# Fitting a nanobody to ribosomal protein bL21

How can one binder satisfy greasy side chains, opposite charges and exposed backbone all at once? This site on large ribosomal subunit protein bL21 mixes leucines and prolines with a glutamate and an arginine, and any polar group that a binder covers needs a partner in place of water. All structures and binding effects here are computed, not measured.

Target: MVYAIVRAGGRQEKVSVGDFVTLNRVPGGAGSTIELPALLLVDGDKVTSAAADLAKVTVTAEILQDLRGPKIVIQKFKNKTGYKKRQGHRQELTKVKITGIK

Starting nanobody: QVQLQQSGGGLVQAGGSLRLSCAASGRTDDLMIVGWFRQAPGKEREFVGGIRLRKGTTTYADSVRGRFTISRDDAKATVYLQMNSLKPEDTAVYYCATARYYYPSFEEKYFDIWGQGTQVTVSS

Computed backbone of the complex, before any changes:
């Protein structure tokens, strides 16, 4: 079983070929191919972790679509009066499919 | 969170050399590519050259191949464009740009972080 740990924006994701990963907005549009930075590669018993070796590792993904995340409502309580303040926000996101790990 | 500060432009005679700098500040550890673009008056912005940071490979437009060289200083988070054998047709505003992923090519649309631009003028 081959998997990699990749840096996906400011976080790490464990990925295998065929996985879908949602990233912070990635420029390029649907159909574009990107490579994710690998932090670890595991191929059965073989583990690749040295930076020089990982620079040769290619984790490819295809951009499927840009998305907006769910509306996040921030509720605030003030002075125990039952007051609630709502603020809306949506993340700009991109869904990708992992197409290769080499 | 990342800003690019450019420097190094100016006026130079044909045949001369300049080195442009593109210094990154902020969170720079996940930047993957740097591209150089230029825009001459009345023309569309065009690709000059680029570097894949983790792999170290460079790519150049045909018009500058053999004359321009991209290098970097990781300690300073800075990428350089060494321009030799400059010609009047190299006159343009030069931009550096960066992205957090590798792409198959250095198309403008892939870069979301851009430097402010620097003027290079080559007199005949």

Numbering runs sequentially along each chain, without an antibody scheme. Initially, the binding loops CDR1 and CDR2 meet target Pro37, while CDR3 lies along the target strand from Thr33 to Leu36 and reaches Pro27. Every replacement is in the binder, and each mutant is compared with its parent, the best design so far.

## Isoleucine 33 to valine

Problem: Is this CDR1 replacement predicted to strengthen or weaken binding?

Solution: To strengthen it greatly, and the mutant becomes the parent. Neither side chain holds a steady target contact. Elsewhere, binder Asp30 and Met32 gain packing against target Pro37 and Glu35, respectively, while binder Lys55 loses its salt bridge to Glu35 and CDR3 sheds some packing. The smaller side chain may let the loops settle differently.

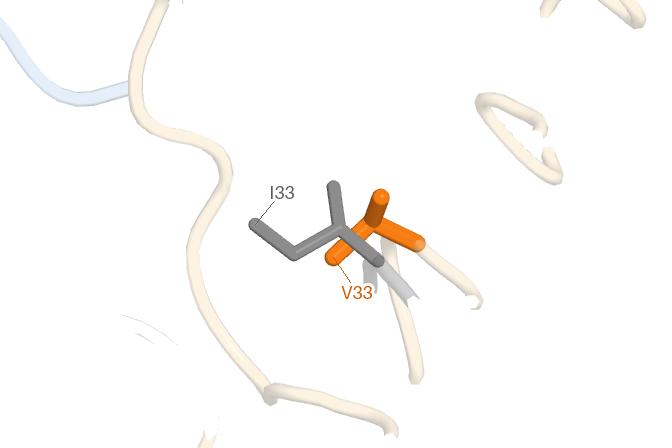
Isoleucine 33 to valine, with the old side chain gray and the new orange; target residues, blue in close-ups, are too distant to appear. Each close-up shows one of several predicted models, with close polar atoms joined by dashes; the text follows the consensus of the predictions, so the two can differ.

## Methionine 32 to alanine

Problem: Is alanine at this CDR1 position predicted to improve on the parent?

Solution: No, it is a step backward. Methionine lies across target Glu35, Leu36 and Pro37, whereas alanine makes no lasting contact. A long, flexible, nonpolar chain probably covers this stretch as a lone methyl group cannot.

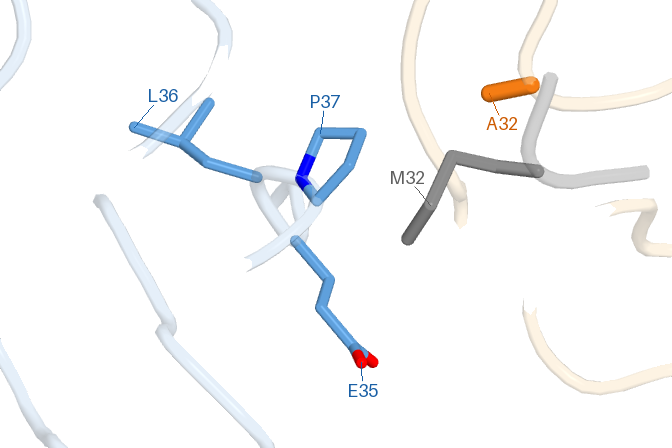
Methionine 32 to alanine, with target Glu35, Leu36 and Pro37.

## Arginine 54 to phenylalanine

Problem: Would this CDR2 mutant bind less well than the parent?

Solution: Yes, less well, by prediction. Arginine rests against target Pro37 and Ala55 and hydrogen-bonds to the backbone of Ala38. Phenylalanine only grazes Ala38 and has no donor for that bond, which plausibly explains the loss.

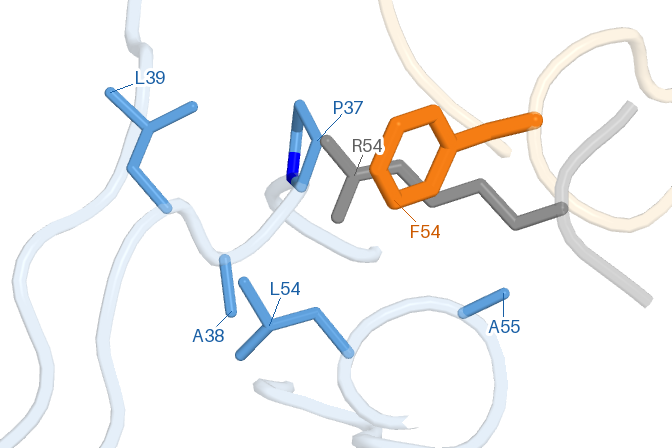
Arginine 54 to phenylalanine, with target Pro37, Ala38 and Ala55.

## Tyrosine 103 to valine

Problem: Is the mutant with valine in this part of CDR3 a poorer binder?

Solution: Yes, it is predicted to be far poorer. Tyrosine packs against target Pro27 and Ile34 and hydrogen-bonds to the Pro27 backbone. The mutant cannot be placed reliably, perhaps because a short, branched side chain cannot span those residues.

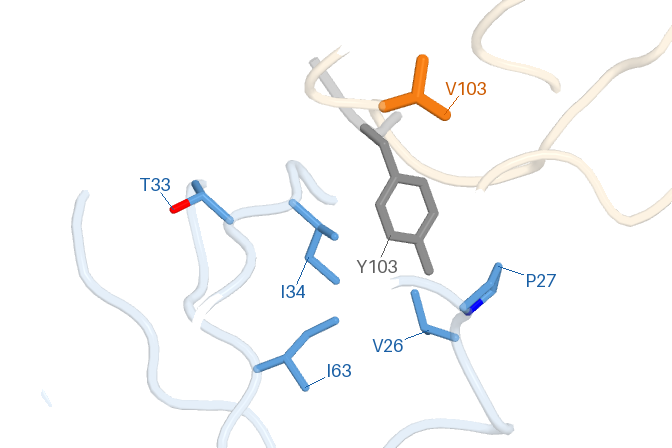
Tyrosine 103 to valine, with target Val26, Pro27 and Ile34.

## Arginine 54 to tyrosine

Problem: Does tyrosine at this CDR2 position bring stronger binding?

Solution: No, modelled binding weakens. Arginine's contacts with target Pro37, Ala38 and Ala55 disappear, the binder shifts, and tyrosine merely brushes target Arg7. Even with a hydroxyl, a rigid ring seems a poor substitute for arginine's flexible reach.

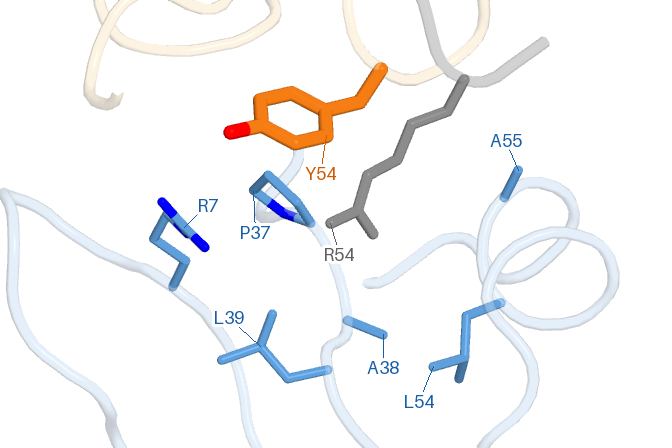
Arginine 54 to tyrosine, with target Arg7, Pro37, Ala38 and Ala55.

## Valine 34 to threonine and lysine 109 to glutamate

Problem: Is this pair expected to strengthen or weaken binding?

Solution: To strengthen it, and both replacements pass into the new parent. Position 34 in CDR1 has no steady target contact before or after, and position 109 in CDR3 only skims target Pro27 either way. The contacts do not explain the gain, and neither replacement can be credited alone.

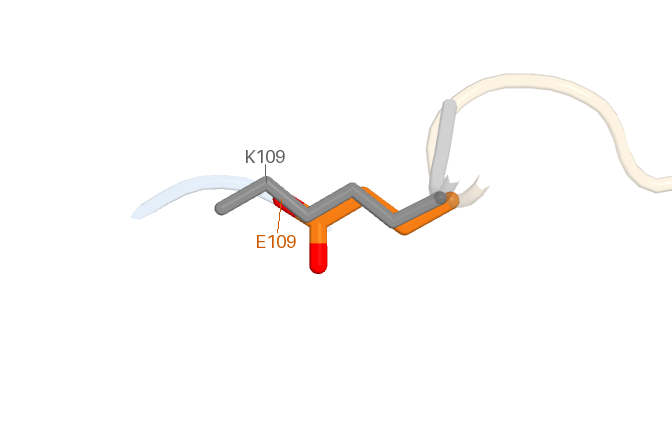
Lysine 109 to glutamate, with no target residue near enough to draw.

## Tyrosine 102 to isoleucine and tyrosine 103 to aspartate

Problem: Are these CDR3 replacements predicted to be an improvement?

Solution: No, they are a large step backward. In the parent, Tyr102 pairs backbone to backbone with target Glu35, and Tyr103 covers target Pro27 and Ile34. The mutant has no dependable docking geometry. Aspartate's charge may suit that nonpolar patch badly, though the two effects cannot be separated.

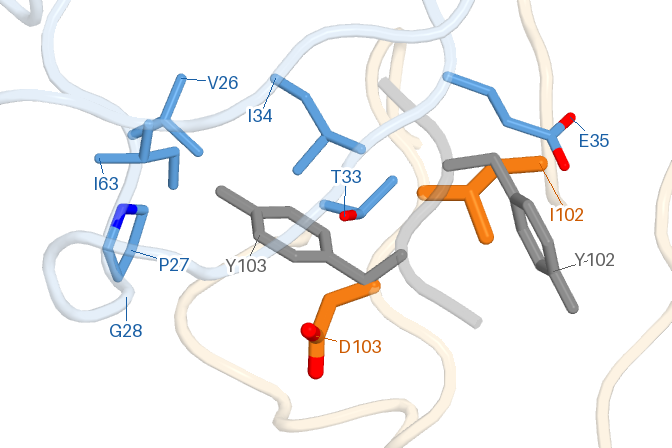
Tyrosine 102 to isoleucine and tyrosine 103 to aspartate, with target Pro27, Ile34 and Glu35.

## Tyrosine 101 to threonine and glutamate 109 to methionine

Problem: Would this CDR3 double mutant bind less well?

Solution: Yes, much less well in the prediction, and its position is uncertain. The parent's Tyr101 nestles among target Leu23, Val26, Leu36 and Pro37 and hydrogen-bonds to the Gly9 backbone, while Glu109 hardly reaches target Pro27. Losing the ring is the likelier cause, but this pair does not isolate it.

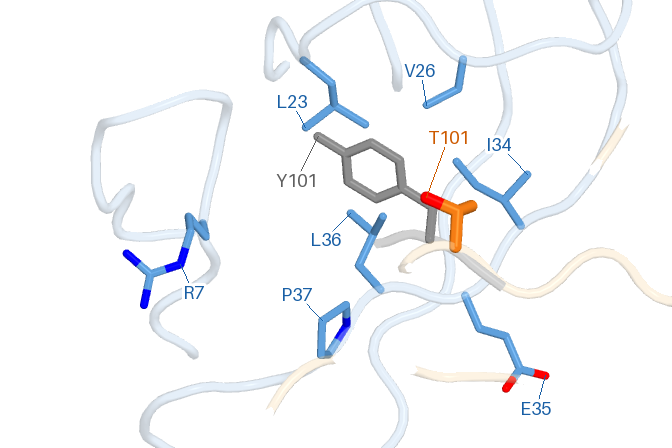
Tyrosine 101 to threonine, with target Leu23, Val26, Leu36 and Pro37.

## Methionine 32 to tryptophan and arginine 54 to isoleucine

Problem: Is this mutant, altered in CDR1 and CDR2, a poorer binder?

Solution: Yes, its computed binding is far poorer, and no trustworthy arrangement emerges. Both original side chains press on target Pro37. Tryptophan may crowd that spot, and isoleucine's side chain cannot hydrogen-bond to target Ala38. Either or both could be responsible.

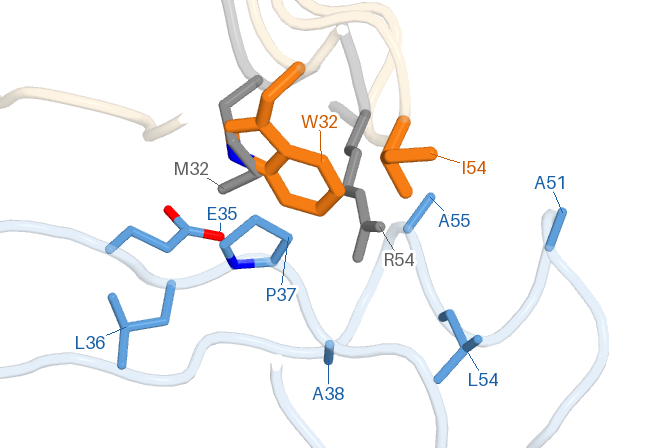
Methionine 32 to tryptophan and arginine 54 to isoleucine, with target Glu35, Pro37, Ala38 and Ala55.

## Tyrosine 103 to phenylalanine

Problem: Does removing this CDR3 hydroxyl bring stronger binding?

Solution: No, predicted binding weakens. Phenylalanine keeps the packing against target Pro27 and Ile34 and adds Val26, but gives up the hydrogen bond to the Pro27 backbone. The loss is smaller than with valine, suggesting that ring and hydroxyl both contribute.

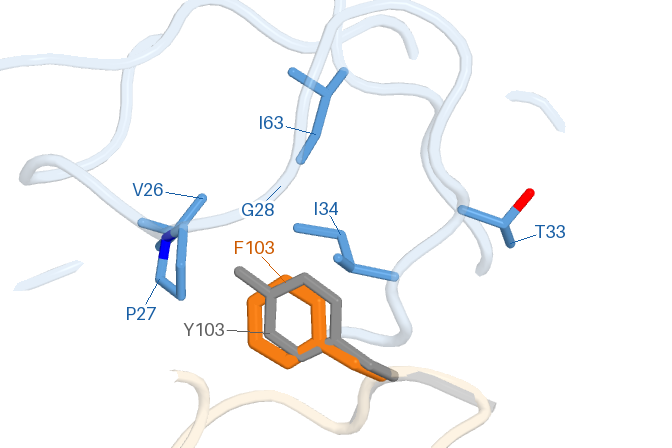
Tyrosine 103 to phenylalanine, with target Val26, Pro27 and Ile34.

## Arginine 52 to asparagine

Problem: Is this CDR2 replacement predicted to tighten or loosen binding?

Solution: To loosen it sharply. Arginine forms a salt bridge with target Glu35, which the shorter, neutral asparagine scarcely reaches. Binder Lys55 picks up a bridge to Glu35 but loses its hydrogen bond to target Thr58, an exchange that apparently fails to compensate.

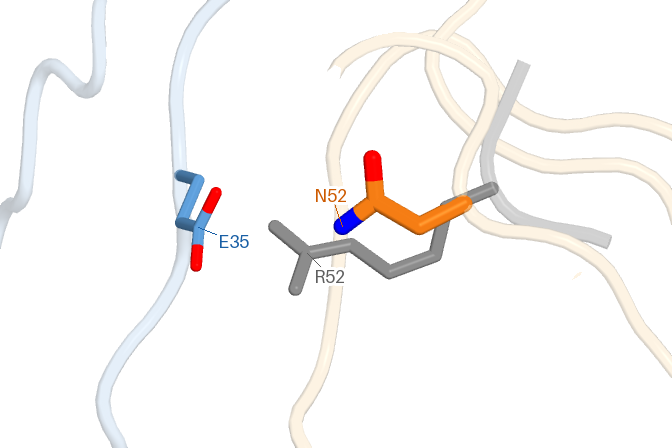
Arginine 52 to asparagine, with target Glu35.

## Tyrosine 101 to asparagine and tyrosine 102 to methionine

Problem: Should we expect this CDR3 pair to improve on the parent?

Solution: No, the prediction is a major setback, with no reliable placement. The parent's Tyr101 covers the nonpolar patch around target Leu23 and Leu36, and its Tyr102 lies against target Glu35. Small, polar asparagine probably fits that patch poorly, although methionine may share the blame.

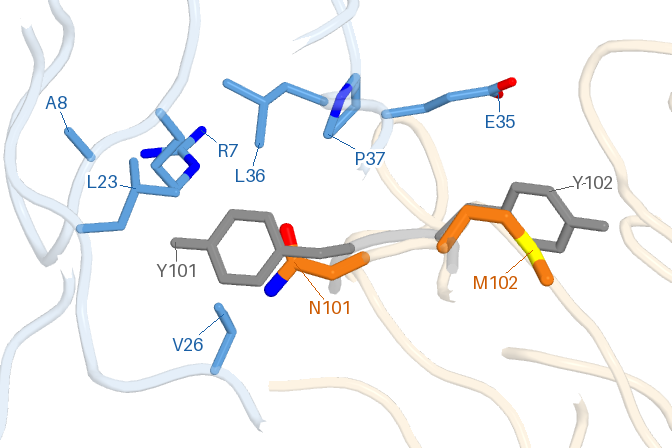
Tyrosine 101 to asparagine and tyrosine 102 to methionine, with target Leu23, Val26, Glu35 and Leu36.

## Tyrosine 101 to phenylalanine

Problem: Would the nanobody bind less well with phenylalanine at this CDR3 position?

Solution: Yes, modelled binding declines. The ring still meets target Leu23, Val26, Leu36 and Pro37, but the hydrogen bond to the Gly9 backbone is gone. With packing preserved, we can infer that the hydroxyl helps by satisfying backbone at the edge of a greasy patch.

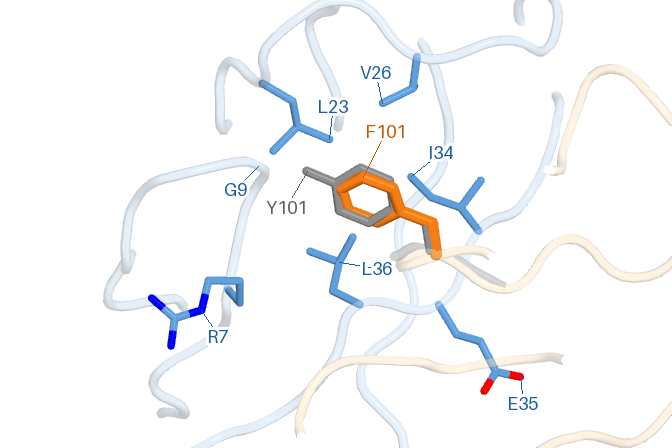
Tyrosine 101 to phenylalanine, with target Gly9, Leu23, Val26 and Leu36.

## Aspartate 30 to asparagine and tyrosine 101 to phenylalanine

Problem: Is this CDR1 and CDR3 mutant a poorer binder than the parent?

Solution: Yes, it is predicted to be much poorer, and its docking is unresolved. Besides the hydroxyl that reaches target Gly9, it lacks the charge with which Asp30 forms a salt bridge to target Arg7. Since phenylalanine alone costs less, that charge probably matters, at least in this combination.

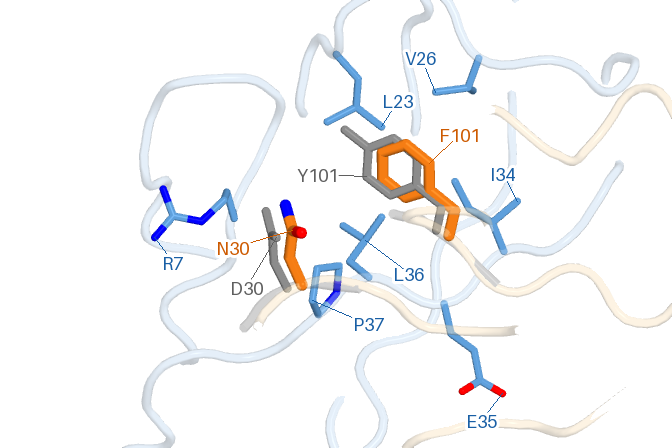
Aspartate 30 to asparagine and tyrosine 101 to phenylalanine, with target Arg7, Leu23, Leu36 and Pro37.

## Lysine 55 to isoleucine

Problem: Does isoleucine at this CDR2 position produce stronger binding?

Solution: No, computed binding falls steeply. Lysine donates a hydrogen bond to target Thr58, whereas isoleucine makes only glancing contact with target Ala55. This position appears to call for length and a polar tip.

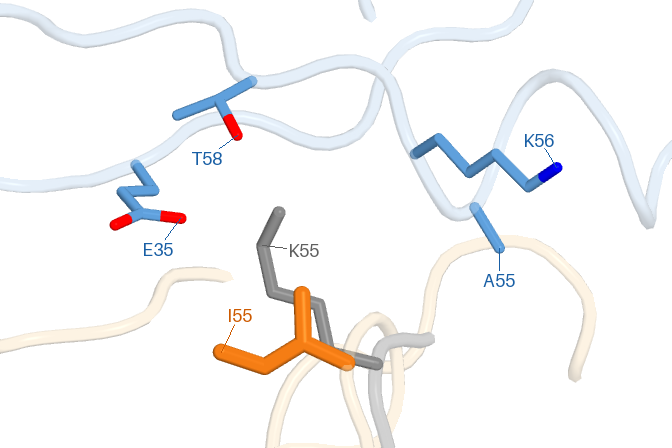
Lysine 55 to isoleucine, with target Glu35, Ala55 and Thr58.

## Tyrosine 101 to arginine

Problem: Is arginine here in CDR3 predicted to strengthen or weaken binding?

Solution: To weaken it greatly. Of tyrosine's target partners only Val26 remains, and binder Asp30 also stops packing against target Arg7. Arginine is long enough, but its charged tip is presumably unwelcome among leucines.

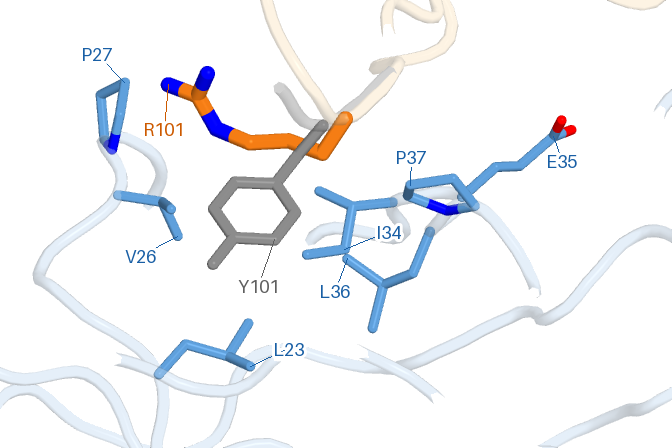
Tyrosine 101 to arginine, with target Leu23, Val26, Leu36 and Pro37.

## Tyrosine 102 to arginine

Problem: Is arginine one position further along CDR3 predicted to be an improvement?

Solution: Yes, and this mutant becomes the parent. The backbone hydrogen bond with target Glu35 survives, while ring packing against that glutamate gives way to a salt bridge. The gain likely comes from matching a charge without disturbing the backbone pairing.

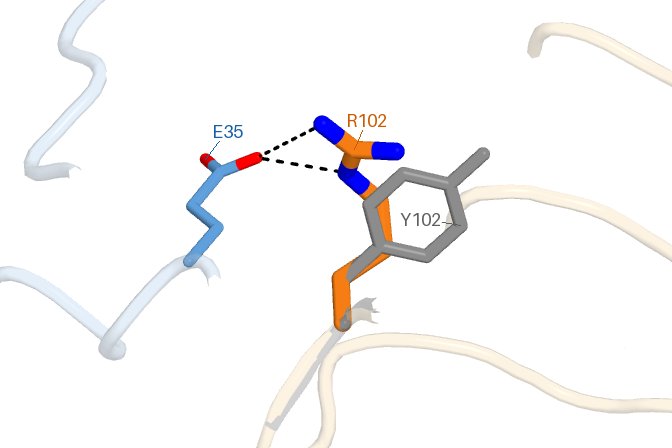
Tyrosine 102 to arginine, with target Glu35.

## Glutamate 107 to arginine

Problem: Would this CDR3 charge reversal make the nanobody bind less well?

Solution: No, it is expected to bind about as well, and the parent stays. Neither side chain engages the target steadily. Binder Pro104 gains packing against target Thr33 while binder Tyr103 loses its hydrogen bond to target Pro27, changes that may offset each other.

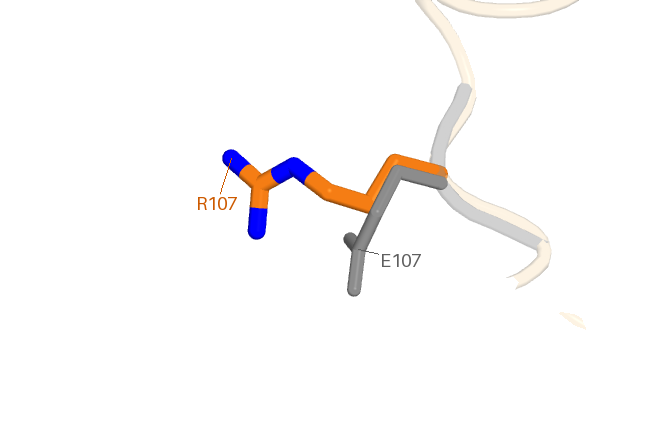
Glutamate 107 to arginine, with no target residue close enough to show.

## What does this target want?

The best design overall combines isoleucine 33 to valine, valine 34 to threonine, tyrosine 102 to arginine and lysine 109 to glutamate. It is predicted to bind far better than the starting nanobody, with a confidently modelled interface.

Final nanobody: QVQLQQSGGGLVQAGGSLRLSCAASGRTDDLMVTGWFRQAPGKEREFVGGIRLRKGTTTYADSVRGRFTISRDDAKATVYLQMNSLKPEDTAVYYCATARYRYPSFEEEYFDIWGQGTQVTVSS

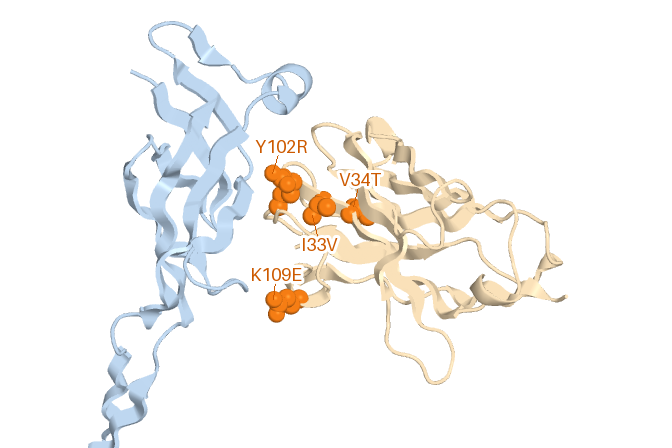
The final complex, with the target pale blue, the binder pale orange and side chains that differ from the start as orange spheres.

The predictions favor tyrosines at binder positions 101 and 103, where rings cover nonpolar surface and hydroxyls reach the backbone of target Gly9 and Pro27. They favor arginines at binder positions 52 and 102 to pair with target Glu35, and probably aspartate at 30 opposite target Arg7.

Around these, the modelled interface prefers long, flexible binder side chains: Met32 over target Pro37, Arg54 reaching the backbone of target Ala38, and Lys55 reaching target Thr58. Binder Val33 is also favored, as is the pair of Thr34 and Glu109, although direct contacts do not explain why.

The predictions argue against shrinking either tyrosine or removing its hydroxyl, putting positive charge at binder position 101 or an aromatic ring at 54, and shortening the side chains at 32, 52 or 55. Charge is favored where it has a partner: arginine improves predicted binding at 102, facing a glutamate, and badly weakens it at 101, facing leucines.